# Tuning a minibinder against the NTF2 domain of fly NXF1

The target is the NTF2 domain of nuclear RNA export factor 1 (NXF1) from Drosophila melanogaster, and the binder is a 66-residue minibinder with three helices. Every structure and outcome here is a computed best guess, not a measurement.

Target sequence: VVRQFLDQYFRIFDSGNRQALLDAYHEKAMLSISMPSASQAGRLNSFWKFNRNLRRLLNGEENRTRNLKYGRLACVSTLDEWPKTQHDRRTFTVDLTIYNTSMMVFTVTGLFKELNDETNNPASMELYDVRHFARTYVVVPQNNGFCIRNETIFI

Starting design: SFAPILSPPEVIEFMKELGLLRAARRLLPPGGTLAERERMAAQFSPERKERARREAERVVEEMANG

Predicted starting complex, target first:
């Protein structure tokens, strides 16, 4: 069941037609995407060196960007805008945080390739950036099923 | 189709499997794959698997009622 969910979810995500995920989300779902403020690894290293003032690091404002979306349509539309991806499901881990009478919370981690589209590079092959992700899912009841109330993506 | 993640019976099985995978992780070296954890979880006794199922069933029933 767990592997079936992962296979189905990420197959659809990698297909690029992420609107097909809409029914997985609660009507009032919330999506959070957190990524380094600089996409370059060098800037992350430089940021850490320059920001010995831990106040900024404790706030996280200087070294990460966070995008918040509310409602299933906004969540899925944001996912649909993501560049083309190829998740390596062989690298996946799944870790239960907790389940109780209110919710089930689990985290999926792994590696994926993300298309680095340079529109003016007709002579080269497609370029991909390899990224690590952690996605935390909060699953709750809705109607006759269970669905994603919250998804947090940390890259 | 990709309906709401899981029906109640599927959520029960999902919770049971996640619990067993977490227990399996604790028996394996750090950094183990999902496949390694699945193989370890498959080795749990029927009695342990049934306890995990009963716990998941209780929680899901209370979710639906509360």

The binder's N-terminal loop lies against target Q8, Y9, I12 and L21. Helix 1 sets F14, M15 and L18 on a hydrophobic surface around target M104. Helix 2 forms salt bridges with target R3 and D95, while helix 3 covers target Y99, T101 and F146. Below, target residues are labelled as such, and all others are the binder's.

## The chain ends and nearby helices

The first candidate combines S1H, F2Q and I5Y. The S1 backbone hydrogen-bonds to target Q8, F2 rests on target Q8, Y9, I12 and L21, and I5 grazes target A24, F146 and C147. Predicted affinity decreases sharply. No reliable bound arrangement emerges, and the blame cannot be assigned to one edit.

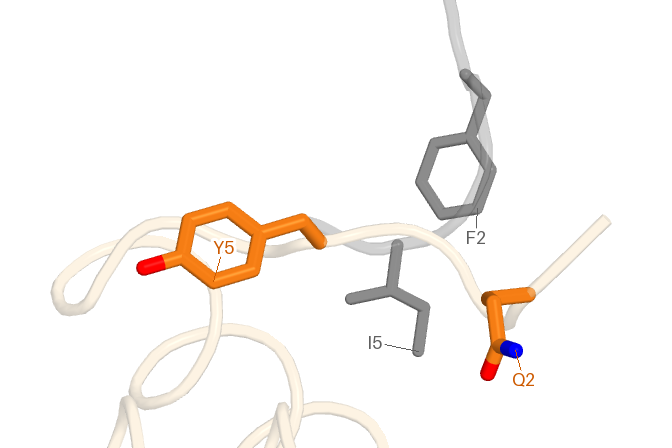
F2Q and I5Y, with the old binder overlaid on the new pose; in close-ups, old side chains are gray, new ones orange and any target residues blue. Throughout, dashed lines are the polar contacts of just the one model drawn; a bond that most other predictions lack is treated as absent in the text.

Next come V11A, E62Q and G66Q. V11 touches target F146, E62 touches target T101, and G66 has no steady partner. This is a far better predicted binder and becomes the current lead. A11 and Q62 keep the same partners, while Q66 hydrogen-bonds to the backbone and side chain of target T101. These bonds may fasten the binder's tail, although no edit is tested alone here.

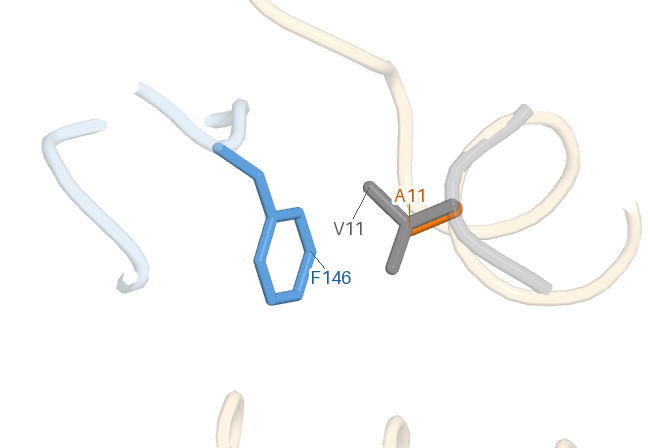
V11A beside target F146.

P4F, L34Q and E38W are tried on this lead. P4 sits on target F5 and A24, L34 touches target V94 and pairs its backbone with target F92, and E38 forms a salt bridge with target R3. The set is predicted to weaken binding. F4 spreads over target Q8, Y9, I12, L21 and A24, Q34 moves to target T93, and W38 meets target V2. Losing the backbone bond and salt bridge may outweigh the added packing.

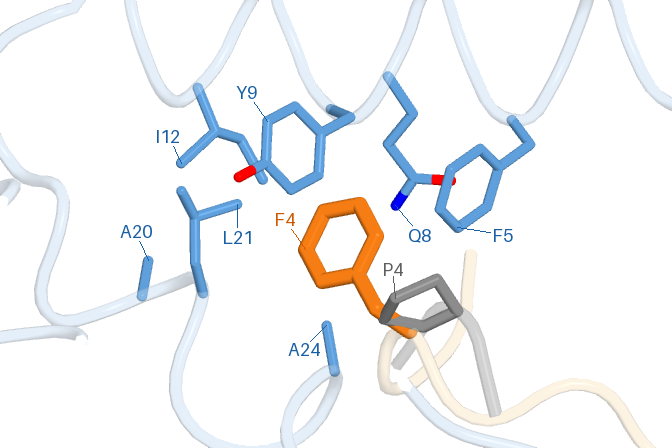
P4F among target F5, Q8, Y9, I12, L21 and A24.

F2S removes a ring that, in the current lead, touches target Q8 and I12. Predicted affinity probably decreases. S2 bonds to target Q8 through its backbone, and A3 settles against target A20 and L21. The rearranged loop may not quite make up for the much smaller side chain.

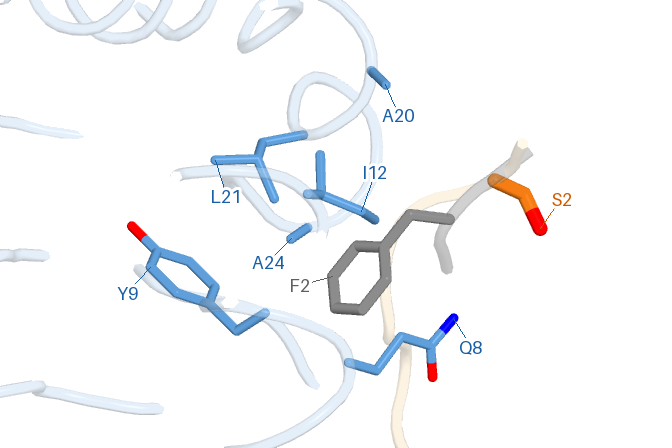
F2S near target Q8, Y9, I12, A20 and L21.

Q66T shortens the residue that hydrogen-bonds to target T101. The result is a much poorer predicted binder, with no dependable placement. Threonine may lack the reach for those bonds, though that is a partial explanation, since the starting design docks with glycine here.

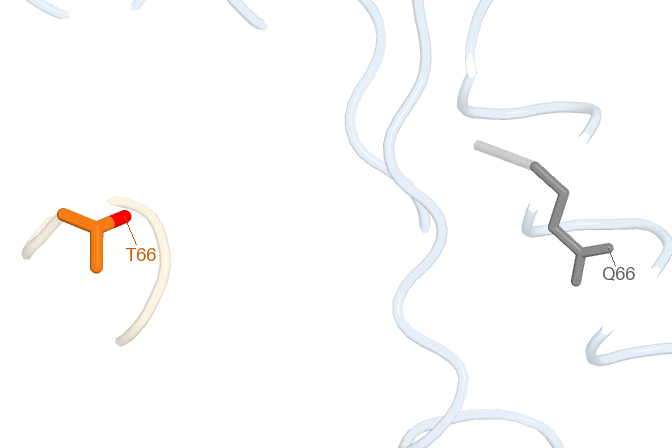
Q66T, with the old binder overlaid on the new pose.

P4M, P8Y and Q66S together alter the prolines lying on target F5 and A24 (P4) and target F146 (P8), along with the glutamine bonded to target T101. Predicted affinity falls steeply, and the binder's position becomes uncertain. Losing proline rigidity or glutamine's reach could each contribute.

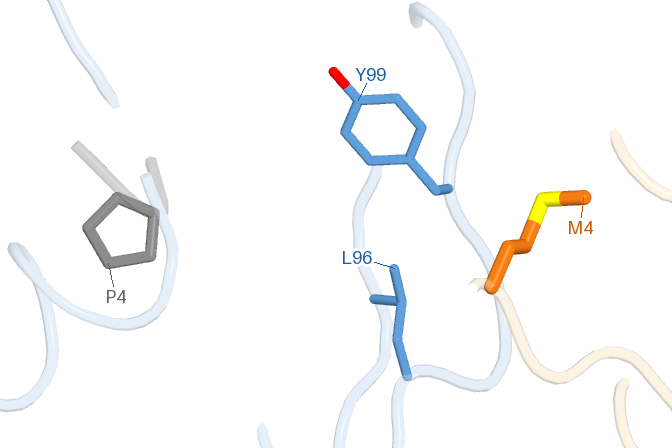
P4M near target L96 and Y99, with the old binder overlaid on the new pose.

I5L moves the branch point of a side chain touching target D23 and F146. It is predicted to weaken binding. L5 leaves target D23 and lies along target G145, F146 and C147. Both residues are similarly hydrophobic, so shape probably matters here.

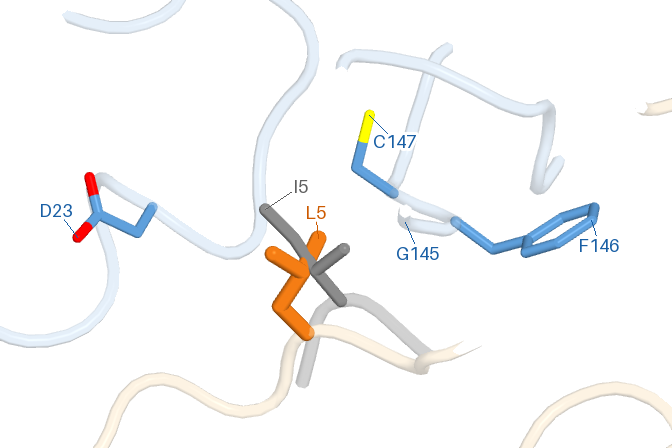
I5L with target D23, G145, F146 and C147.

## Helix 1 and the target's sheet

Another candidate carries R25K, T33Y and Q66S. R25 forms a salt bridge with target D95, T33 skims target R90 and F92, and Q66 bonds to target T101. Predicted affinity drops greatly, leaving no trustworthy complex to inspect. Lysine keeps the charge, and the earlier Q66T result makes position 66 a suspect, but the effects cannot be separated.

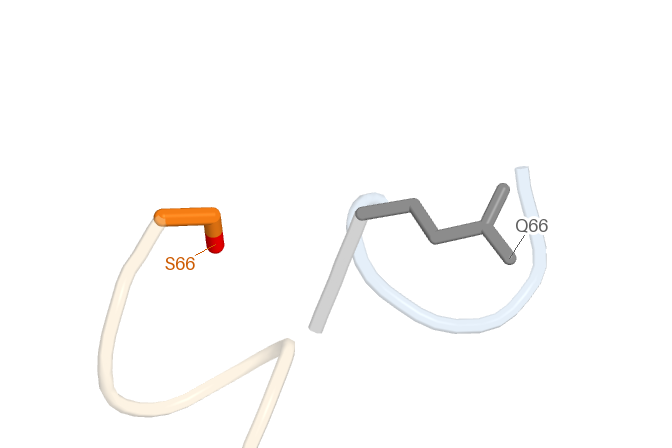
Q66S, with the old binder overlaid on the new pose.

G19L adds a side chain where helix 1 only brushes target L96. Predicted affinity increases, and this becomes the current lead. L19 packs against target L96 and Y99, and M15 now reaches target L96 too. Leucine likely fills a hydrophobic gap over the sheet, and it also favors a helix more than glycine does.

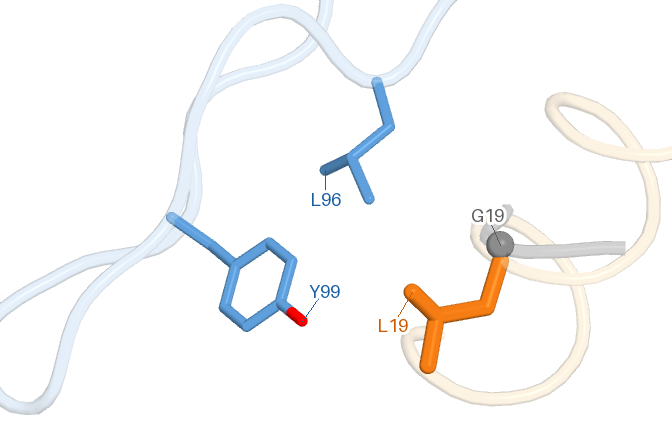
G19L with target L96 and Y99.

S7W enlarges a loop residue that lies just before helix 1, in faint contact with target N144 and F146. The candidate is a poorer predicted binder. W7 lies on target N144 and G145, but P4, M15 and E55 lose their contacts with target A24, L96 and Y99, respectively. Bulk at this edge may nudge the rest of the binder out of place.

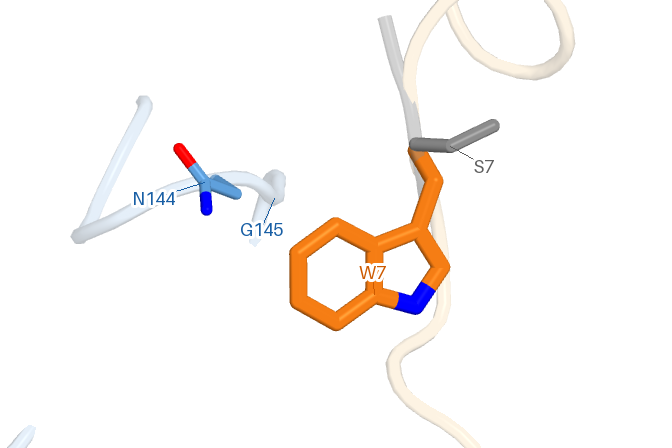
S7W beside target N144 and G145.

## The N-terminal loop and the central hydrophobic surface

F2Q, P4L and Q62D come as a set. F2 now covers target Q8, Y9, I12, L21 and A24, P4 touches target F5 and A24, and Q62 touches target T101. Predicted affinity is about unchanged, so the current lead stays. Q2 hydrogen-bonds to target D23, L4 takes over much of the ring's patch, and D62 keeps its predecessor's contact. One hydrophobic loop residue seems able to stand in for another.

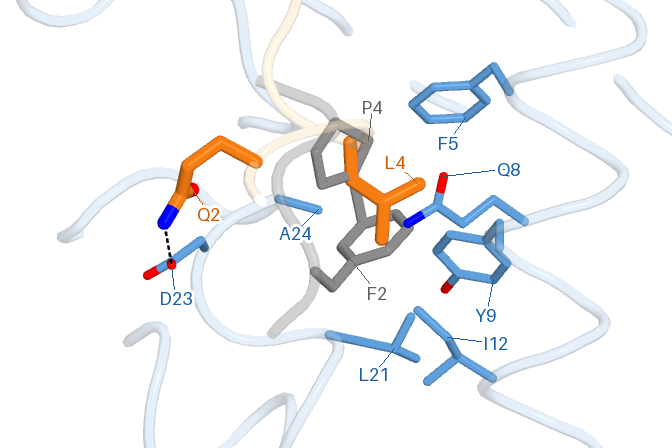
P4L and F2Q with target F5, Q8, Y9, L21, D23 and A24.

A11F puts a ring where alanine meets target F146. Predicted binding holds roughly level, and the edit is not kept. F11 reaches target M104 and V139 as well, but M15 loses target L96 and M104, and L34 loses its backbone bond to target F92. The gains and losses appear to cancel.

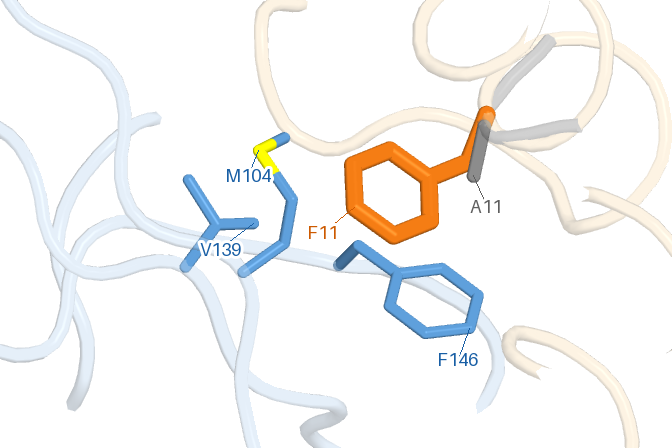
A11F among target M104, V139 and F146.

L6N, R22I and M63S span the interface. L6 pairs its backbone with target F146, R22 leans on target L96, and M63 nestles among target T101 to M104, P141 and F146. Together they are predicted to weaken binding severely, and no clear docking remains. Serine is unlikely to fill methionine's niche, though the other edits may share responsibility.

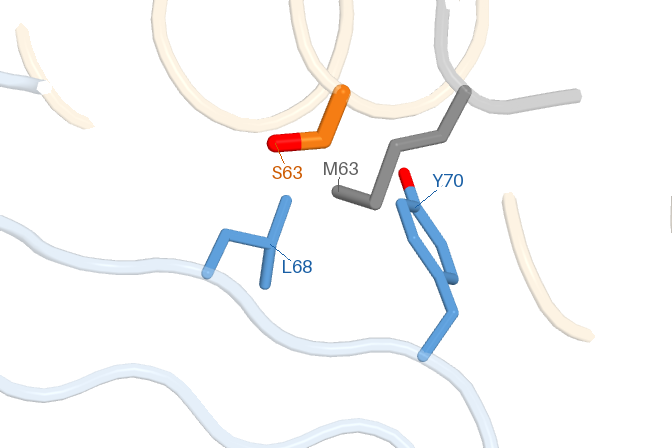
M63S near target L68 and Y70, with the old binder overlaid on the new pose.

F2Y adds a hydroxyl to the ring lying on target Q8, Y9, I12, L21 and A24. Predicted affinity increases slightly, making this the current lead. Y2 gives up that packing for a backbone hydrogen bond to target Q8, while P4 gains target Q8 and L6 gains target F5. Serine makes the same bond without benefit, so the small gain may come from how the whole loop settles.

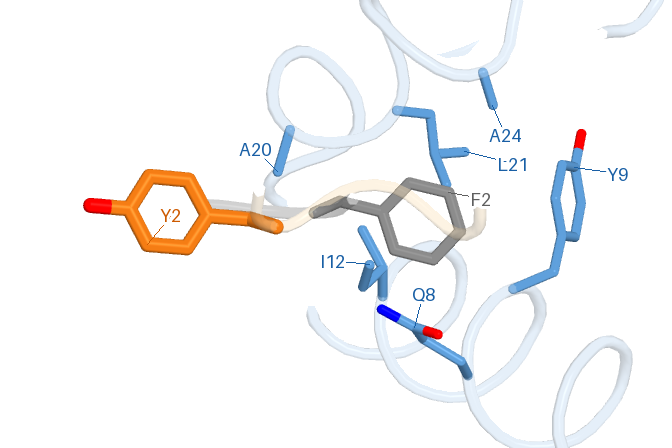
F2Y near target Q8, Y9, I12, L21 and A24.

## Around the target's first helix

F14I, M15V and M63H change central hydrophobic residues. F14 contacts target V1, V2, F5, M104 and F106, M15 contacts target L96, Y99 and M104, and M63 fills its niche between target T101 and F146. This is a far poorer predicted binder that cannot be placed with confidence. Shorter, beta-branched residues may underfill the interface and strain helix 1, and histidine may be too polar for the niche.

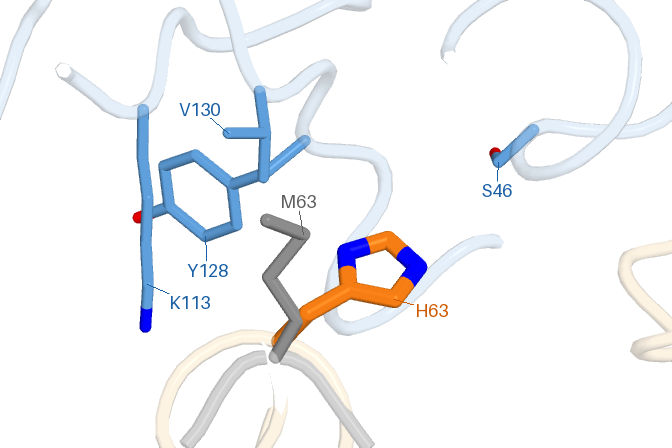
M63H near target S46, K113, Y128 and V130, with the old binder overlaid on the new pose.

E17M replaces a glutamate that lies against target V1 and V2 and hydrogen-bonds to their backbone. Predicted affinity decreases greatly, with no settled binding mode. A carboxylate suits the exposed backbone NH groups at the start of a helix, so methionine probably removes an important polar anchor.

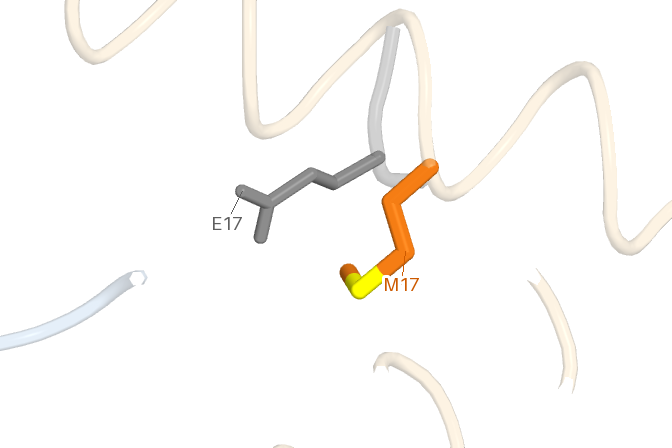
E17M, with the old binder overlaid on the new pose.

S1Y enlarges the first residue, which now only grazes target D23. The edit is predicted to weaken binding markedly. Y1 hydrogen-bonds to target R11 and touches target I12, and Y2 moves onto target Y9, I12 and L21. Meanwhile A3 loses target D23, and P4 loses target F5 and Q8. Unseating the loop may cost more than the new contacts return.

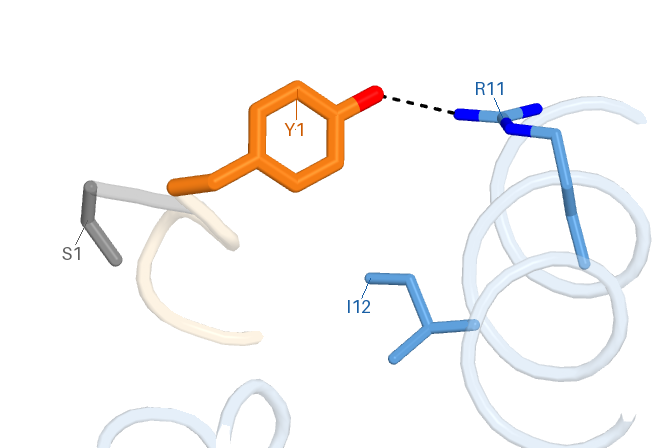
S1Y with target R11 and I12, with the old binder overlaid on the new pose.

F14L, R22I and G32H follow. F14 bridges the target's first helix and sheet, R22 touches target L96, and G32 just reaches target T93. Predicted affinity is much lower. L14 keeps target V2 and M104 but loses target V1, F5 and F106, while I22 still touches target L96 and H32 finds no steady partner. The missing ring is a plausible cause, though that edit is not isolated.

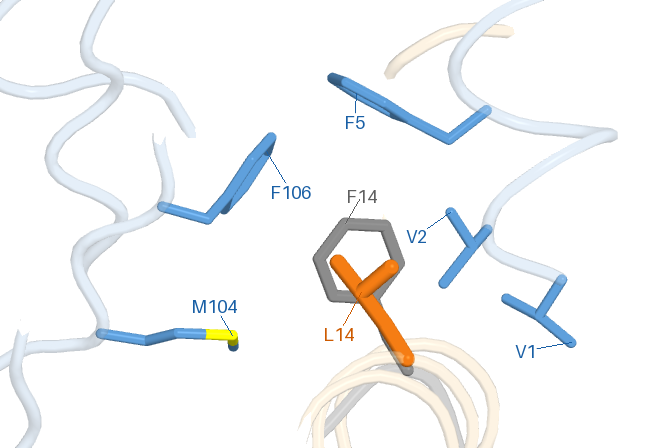
F14L among target V1, V2, F5, M104 and F106.

P4V replaces a proline that now contacts target F5, Q8, Y9, L21 and A24. The candidate is a poorer predicted binder. V4 retains only target Q8 and A24, and L6 slips off target F5. Valine seems to offer neither proline's fixed backbone nor the reach that leucine shows alongside F2Q.

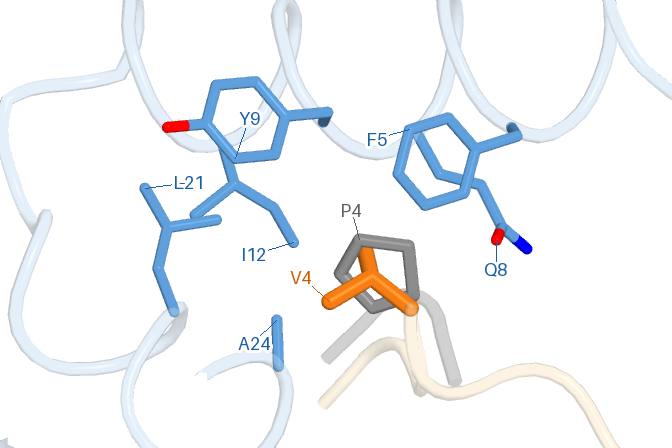
P4V with target F5, Q8, Y9, L21 and A24.

## The whole interface

The best design carries F2Y, V11A, G19L, E62Q and G66Q, and is a far better predicted binder than the start.

Final design: SYAPILSPPEAIEFMKELLLLRAARRLLPPGGTLAERERMAAQFSPERKERARREAERVVEQMANQ

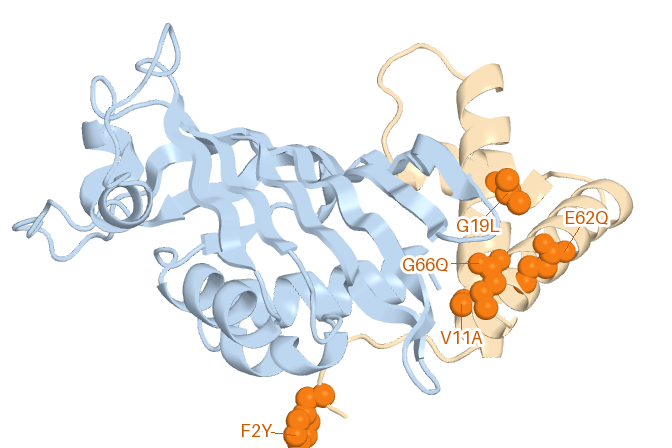
The final complex, with the target pale blue, the binder pale orange and side chains that differ from the start as orange spheres.

The predictions favor a hydrophobic center: an aromatic F14 between the target's first helix and sheet, M15, L18 and L19 around target L96, and a long, flexible M63 beside target M103 and F146. They also favor polar anchors around it, with E17 at the backbone of target V1 and V2, and glutamine at position 66 reaching target T101. Salt bridges from R25 and R37 to target D95, and from E38 to target R3, complete the interface. Single edits support the choices at positions 17, 19 and 66, while the others rest on combined edits or modelled contacts.

In the N-terminal loop, the predictions lean toward tyrosine at position 2, proline at 4 and isoleucine at 5, while position 11 in helix 1 accepts a small or large hydrophobic residue. They argue against shrinking the central side chains, removing or shortening the polar anchors, and placing bulky aromatics at positions 1 and 7, where new contacts displace existing ones.